Engineer: The target is the Rieske iron-sulfur subunit of the cytochrome bc1 complex from Actinomycetes: MTLPATRRTVLLATGGAAAALTAACSNYGDSNSSSSSSEKSSAAAGRELAKTTDIPVGGGKIFADEKVVVTQPTKDDFKAFSAICTHMGCTVAKVADGTIDCPCHGSKYHIADGSVAHGPAPKPLPAEQITVAGGVIKLA

The starting nanobody, numbered sequentially along its chain, is: QLQLVESGGGLVQAGGSMRLSCAASRNILILEMGWHRQAPGKQRELVAKILYLKIDYADSVKGRFTISRDNTKNTVYLQMNSLKVEDTAVYYCAAYDFQDDKTYWGQGTQVTVSS

Folding the sequences together gives this model.
């Protein structure tokens, strides 16, 4: 059959050194110089994921390149979680009806806190850190 | 918008093999990718689809066709072996995006199997 392309290094985020640069290579789109500190306006330490208007209230959006899902459970309340399903490492593919849904075996997670709403996933989605400022959502 | 471009079709003798490719204009990781075909006088039918580790085939092609994908190239393939005259059709690449609930289609590539 086809090769079993199970994700091998689903690693924590980014690791690394917190905003270290190399670990942030998941930044497919934009490698910024995160070491630029201090610039007046919220120096862009992390990459922009989205505008706040891109995230439905009561819903969310999945960013497949960054492997993150951003939710807005109530207006102006933004959360982010790993998009990597805790069951077998598939990437979640839909946010609907208050849950983040994995297509592989039917696991679902609550948008408010990433907790399991429906198995077989055994654990919540890990939280991811984001900043929201000026209508822009960035990975921390 | 998502654009899909098929390639690899053409004429092949019965019993032969052919590989179709479908290049997508963006990341396909969370899309359900698939191949459909439409033979003359028939309705379009699913041939194969793939979403992450989940793969489905039409009964008529099981054991002969293999769908696969390369996420680093945003490309999906259909390896067609042991081709039969009945496999003659226009083959269409399809992508279903769960987030906008929309299916995107390529323009199709002709596969002709001669006896």
């Amino acid at each position: 059959m086809t090769l079993p392309a199970t994700r091998r290094t689903v690693l924590l985020a980014t690791g690394g050194a917190a905003a270290a640069l190399t670990a942030a290579c998941s930044n497919y789109g934009d490698s910024n110089s995160s070491s630029s500190s201090s610039e007046k306006s919220s120096a862009a330490a992390g990459r922009e994921l989205a505008k706040t208007t891109d995230i439905p209230v009561g819903g969310g959006k999945i960013f497949a390149d960054e492997k993150v899902v951003v939710t807005q459970p109530t207006k102006d309340d933004f959360k982010a979680f790993s998009a990597i399903c805790t069951h077998m490492g598939c990437t979640v593919a839909k946010v609907a009806d208050g849950t983040i849904d994995c297509p592989c075996h039917g696991s679902k997670y609550h948008i408010a806190d990433g907790s399991v709403a429906h198995g077989p996933a055994p654990k919540p989605l890990p939280a991811e850190q984001i900043t929201v400022a000026g209508g822009v959502i960035k990975l921390a | 918008q998502l654009q899909l471009v098929e390639s690899g079709g053409g004429l092949v003798q019965a019993g032969g093999s052919m590989r179709l490719s479908c290049a997508a204009s963006r990341n396909i990781l969370i899309l359900e990718m698939g191949w459909h075909r439409q033979a003359p006088g028939k309705q379009r039918e699913l041939v194969a689809k793939i979403l992450y580790l989940k793969i489905d085939y039409a009964d008529s092609v099981k054991g002969r066709f293999t769908i696969s994908r390369d996420n680093t190239k945003n490309t999906v393939y259909l390896q067609m072996n042991s081709l039969k005259v009945e496999d003659t059709a226009v083959y269409y690449c399809a992508a279903y995006d769960f987030q906008d609930d929309k299916t995107y289609w390529g323009q199709g590539t002709q596969v002709t199997v001669s006896s």

Analyst: All structures and effects on binding here are computed, with nothing measured in an assay.

Engineer: What does changing the binder's tyrosine 57 to isoleucine do?

Analyst: Tyr57, in CDR2, has no lasting contact with the target. The variant ranks about the same, so the starting design remains the baseline. Ile57 makes no steady contact either, which probably explains the indifference.

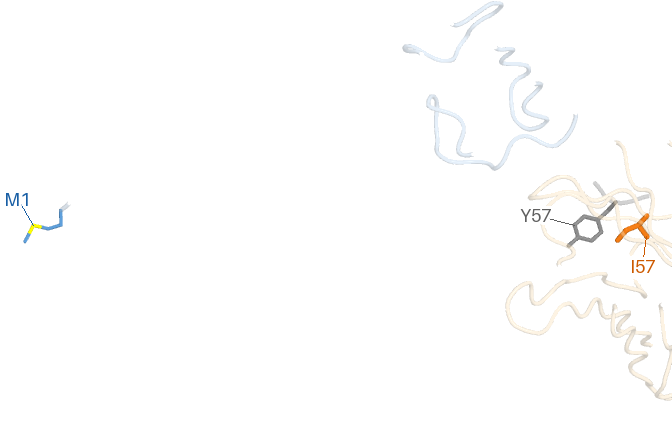
Tyrosine 57 to isoleucine, with the old side chain in gray, the new one in orange and target Met1 in blue. Here and below, any dashes link polar atoms that lie close in one sampled model; the discussion ignores those that don't recur across predictions.

Engineer: What about phenylalanine 98 to tryptophan, in CDR3?

Analyst: Phe98 rests against target Ala93 and Lys94. Computed binding goes down, and Phe98 stays. The variant cannot be placed reliably, so it is only an inference that the double ring is too bulky here.

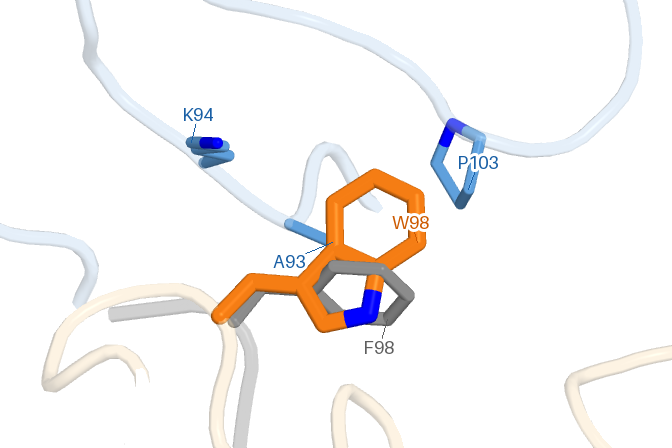
Phenylalanine 98 to tryptophan, with target Ala93, Lys94 and Pro103.

Engineer: And leucine 51 to aspartate?

Analyst: Leu51, in CDR2, just grazes target Pro103. This variant ranks far worse and is dropped. Its binding geometry is uncertain, but a carboxylate beside a nonpolar proline ring might lose water without gaining a partner.

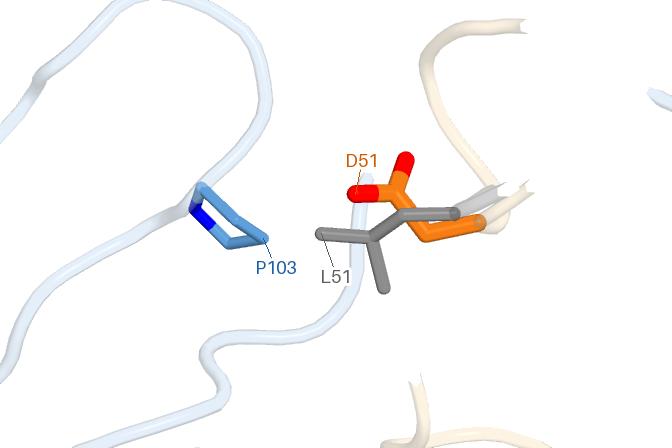
Leucine 51 to aspartate, overlaid on the earlier design's pose, with target Pro103.

Engineer: Next door, how does tyrosine 52 to leucine fare?

Analyst: Tyr52 lies against target Cys104. The variant underperforms in silico, leaving the baseline unchanged. No dependable pose emerges; a branched side chain may be a poor substitute for the broad, flat ring.

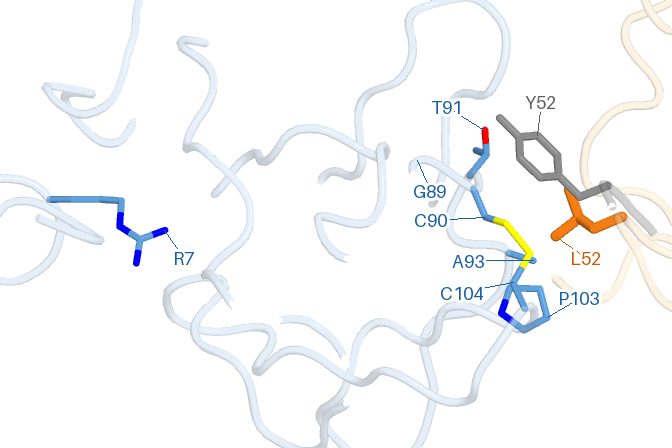
Tyrosine 52 to leucine, with target residues including Cys90, Thr91 and Cys104.

Engineer: What happens with leucine 53 to tyrosine?

Analyst: Leu53, also in CDR2, has no consistent target partner. The substitution is predicted to boost binding greatly, and this variant becomes the baseline. Tyr53 meets target Met88, Cys90 and His105, where an aromatic ring plausibly suits the sulfur-bearing side chains and the imidazole.

The binder also moves, which may contribute. Its Leu29 reaches target Ala64, its Leu51 reaches Cys104, and its Lys54 hydrogen-bonds to that cysteine's backbone. In exchange, binder Asn27, Ile30 and Phe98 lose their packing against target Asp65, Ile62 and Lys94, respectively.

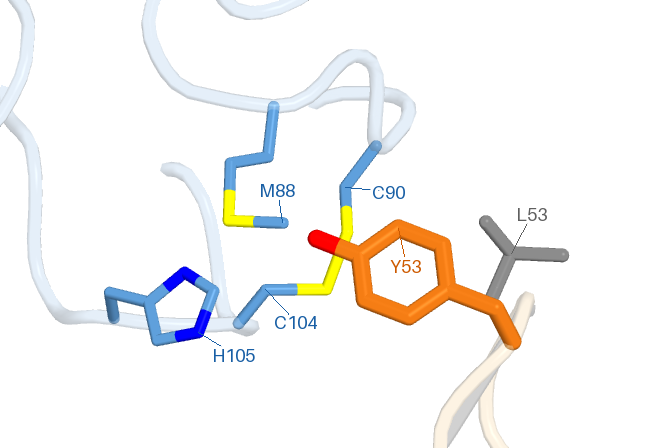
Leucine 53 to tyrosine, with the old binder overlaid on the new pose beside target Met88, Cys90, Cys104 and His105.

Engineer: On that baseline, what does phenylalanine 98 to tyrosine do?

Analyst: Phe98 now sits against target Ala93 and Pro103. Computed binding goes down sharply, so the substitution is not kept. Tyr98 only brushes Ala93 and Lys94, suggesting that the added hydroxyl fits poorly on this nonpolar patch.

In the altered pose, binder Tyr52 gains target Pro103, Tyr53 trades Met88 for Cys104, and Gln99 hydrogen-bonds to the target's Ile62 backbone. Target Cys104, however, loses its packing with Leu51 and its hydrogen bond from Lys54.

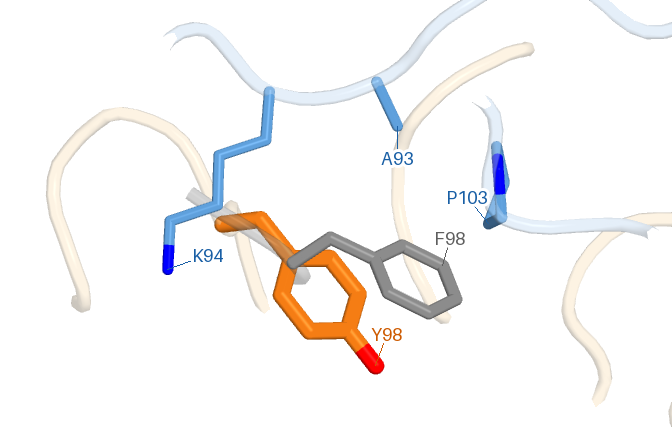
Phenylalanine 98 to tyrosine, with target Ala93, Lys94 and Pro103.

Engineer: How about aspartate 97 to threonine?

Analyst: Asp97, in CDR3, makes no stable target contact. The variant ranks far worse and is set aside. It has no trustworthy pose, and the contacts do not explain the loss. Asp97 might help shape the loop carrying Phe98.

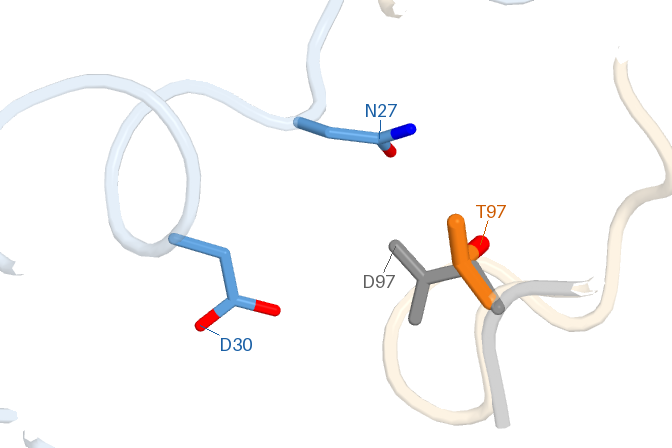
Aspartate 97 to threonine, overlaid on the earlier design's pose, with target Asn27 and Asp30.

Engineer: And lysine 54 to methionine, in CDR2?

Analyst: Lys54 touches target Cys104 and hydrogen-bonds to its backbone. The variant outperforms the baseline in silico and replaces it. Met54 keeps the packing without the hydrogen bond, so an uncharged, flexible chain may suit this spot better.

The pose adjusts too: binder Leu29 gains target Asp65 and Ile30 regains Ile62, while Leu51 lets go of Cys104 and Tyr53 of His105.

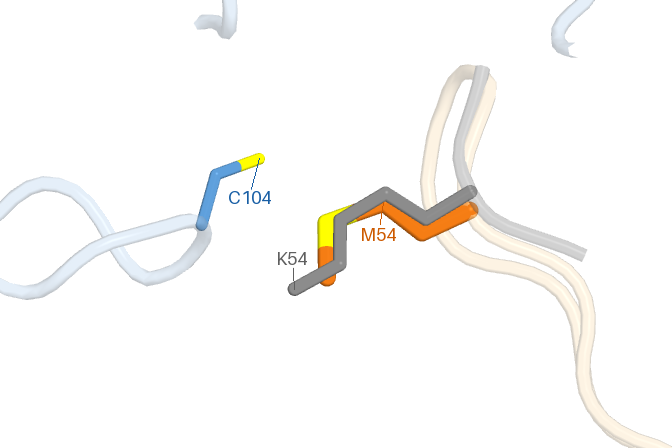
Lysine 54 to methionine, with target Cys104.

Engineer: What comes of tyrosine 52 to isoleucine?

Analyst: By now Tyr52 contacts target Cys90, Thr91 and Cys104, with a hydrogen bond to the Thr91 backbone. The substitution is predicted to diminish binding severely, and Tyr52 stays. The new arrangement is uncertain, but isoleucine, like leucine, lacks both the ring and the hydroxyl that probably secure this position.

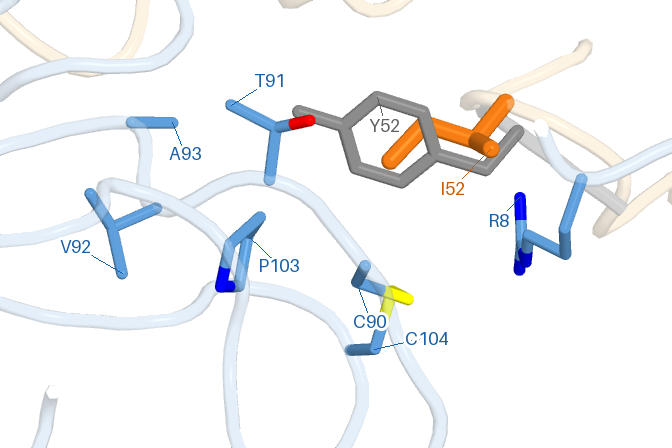
Tyrosine 52 to isoleucine, overlaid on the earlier design's pose, with target residues including Cys90, Thr91 and Cys104.

Engineer: In CDR1, what about isoleucine 30 to leucine?

Analyst: Ile30 nestles against target Ile62, Thr91 and Ala93. Computed binding goes up, and Leu30 joins Tyr53 and Met54 in the baseline. It keeps Ile62 and Thr91 while exchanging Ala93 for Ala64.

As the binder resettles, its Tyr53 gains a hydrogen bond to the target's Met88 backbone, and its Asn27 loses one to Asp65. Moving the branch point may let an equally sized hydrophobic side chain fit more comfortably.

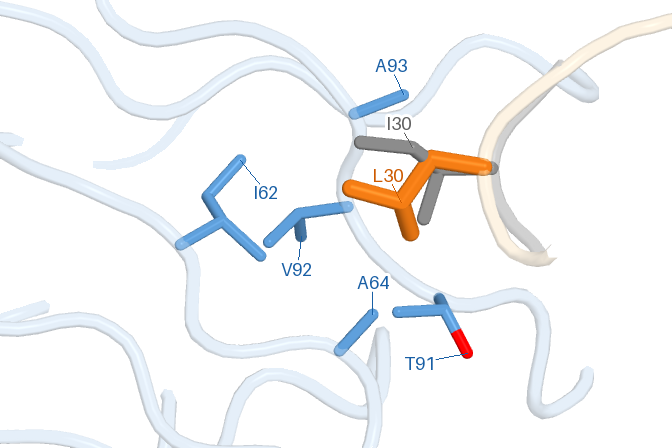
Isoleucine 30 to leucine, with the old binder overlaid on the new pose beside target Ile62, Ala64, Thr91, Val92 and Ala93.

Engineer: How does lysine 49 to aspartate compare?

Analyst: Lys49, in CDR2, has no steady partner on the target. The variant underperforms badly in silico and is discarded. Asp49 finds no partner either, but the pose changes and binder Leu29 loses target Asp65. The charge reversal may act indirectly, perhaps by unsettling the binding loops.

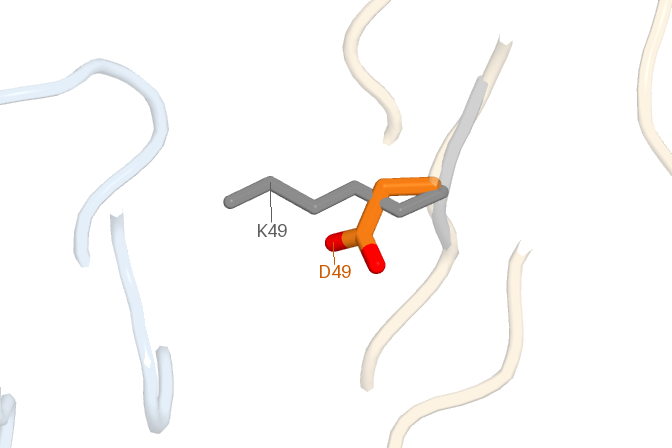
Lysine 49 to aspartate, with the old binder overlaid on the new pose and no target residue near enough to draw.

Engineer: What does phenylalanine 98 to glutamine do?

Analyst: Phe98 leans on target Ala93 and Pro103. Computed binding goes down steeply, and Phe98 is retained. The variant cannot be positioned with confidence. With tryptophan and tyrosine also ranking worse, the patch seems to favor a nonpolar ring of phenylalanine's size.

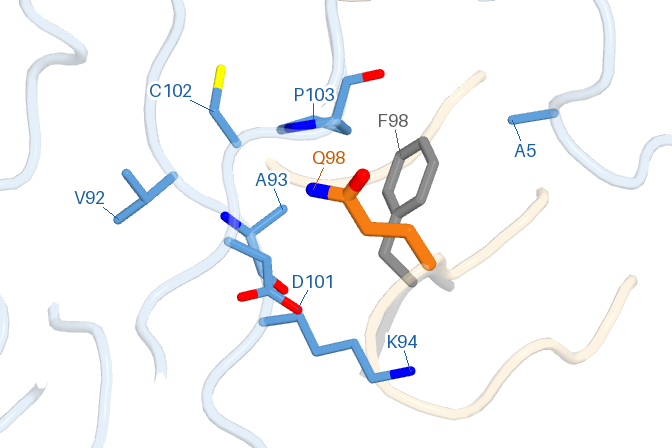
Phenylalanine 98 to glutamine, overlaid on the earlier design's pose, with target residues including Ala93, Lys94 and Pro103.

Engineer: And glutamate 32 to valine?

Analyst: Glu32, in CDR1, does not consistently touch the target. This variant ranks far worse, so the baseline holds. The binder shifts, though Val32 makes no lasting contact, and the contacts leave the loss unexplained.

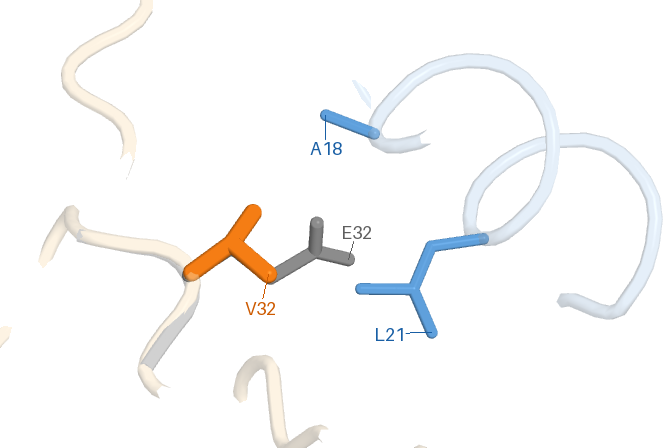
Glutamate 32 to valine, with the old binder overlaid on the new pose beside target Ala18 and Leu21.

Engineer: What is the effect of tyrosine 52 to phenylalanine?

Analyst: Tyr52 still lies against target Cys90, Thr91 and Cys104 and hydrogen-bonds to the Thr91 backbone. The substitution is predicted to diminish binding and is not carried forward. In a shifted pose, Phe52 keeps those packing partners but loses the hydrogen bond. Alongside the leucine and isoleucine variants, this suggests that hydrophobic contact alone falls short and the hydroxyl matters.

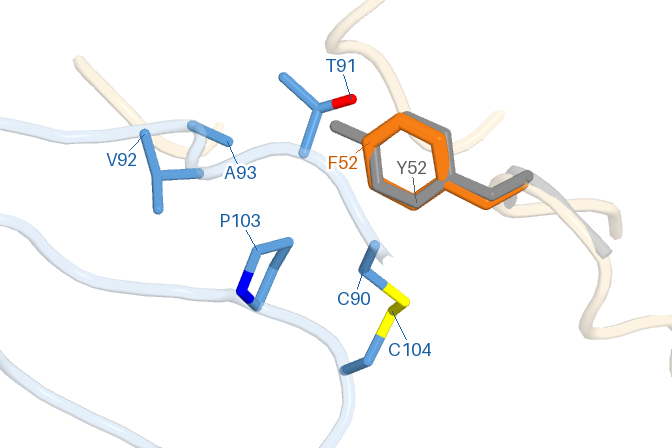
Tyrosine 52 to phenylalanine, with target residues including Cys90, Thr91 and Cys104.

Engineer: How does tyrosine 96 to lysine fare?

Analyst: Tyr96, in CDR3, has no persistent target contact. Computed binding is essentially level, and the baseline stands. The pose moves, but Lys96 also stays unengaged, which may be why it is tolerated.

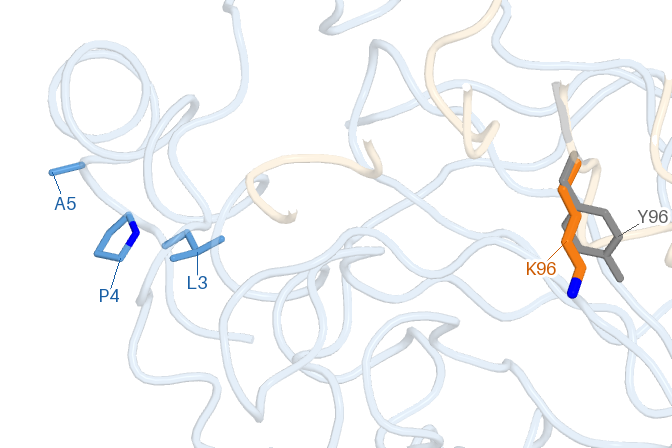
Tyrosine 96 to lysine, with target Leu3, Pro4 and Ala5.

Engineer: Which design ranks best overall?

Analyst: The one combining leucine 53 to tyrosine, lysine 54 to methionine and isoleucine 30 to leucine. It ranks far better than the start, with a confidently predicted interface. Its sequence is: QLQLVESGGGLVQAGGSMRLSCAASRNILLLEMGWHRQAPGKQRELVAKILYYMIDYADSVKGRFTISRDNTKNTVYLQMNSLKVEDTAVYYCAAYDFQDDKTYWGQGTQVTVSS

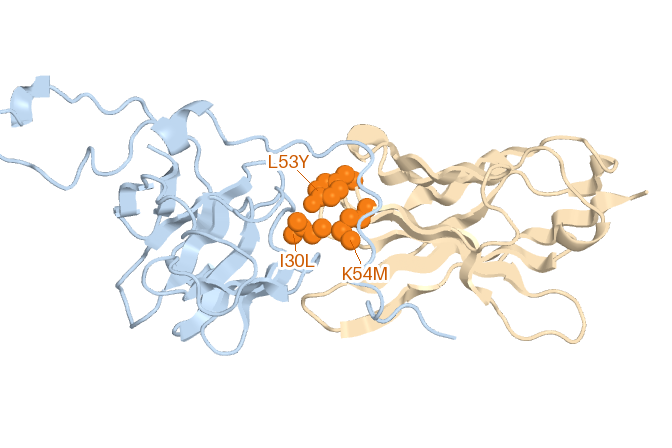
The final complex, with the target pale blue, the binder pale orange and the side chains that differ from the start as orange spheres.

Engineer: So what does this target want from a binder?

Analyst: The predictions favor hydrophobic packing supported by hydrogen bonds to the target's backbone. In CDR2, that means tyrosines at 52 and 53, bonding to target Thr91 and Met88, with nonpolar Leu51 and Met54 around target Pro103 and Cys104. In CDR1, Leu29 and Leu30 cover target Ile62, Ala64, Asp65 and Thr91. In CDR3, Phe98 fits target Ala93 and Pro103, while Gln99 touches target Lys94 and bonds to the Val95 backbone.

The predictions disfavor aspartate at binder position 51, losing the hydroxyl-bearing ring at 52, and larger or more polar residues at 98. They also favor keeping binder Glu32, Lys49 and Asp97, although none steadily touches the target.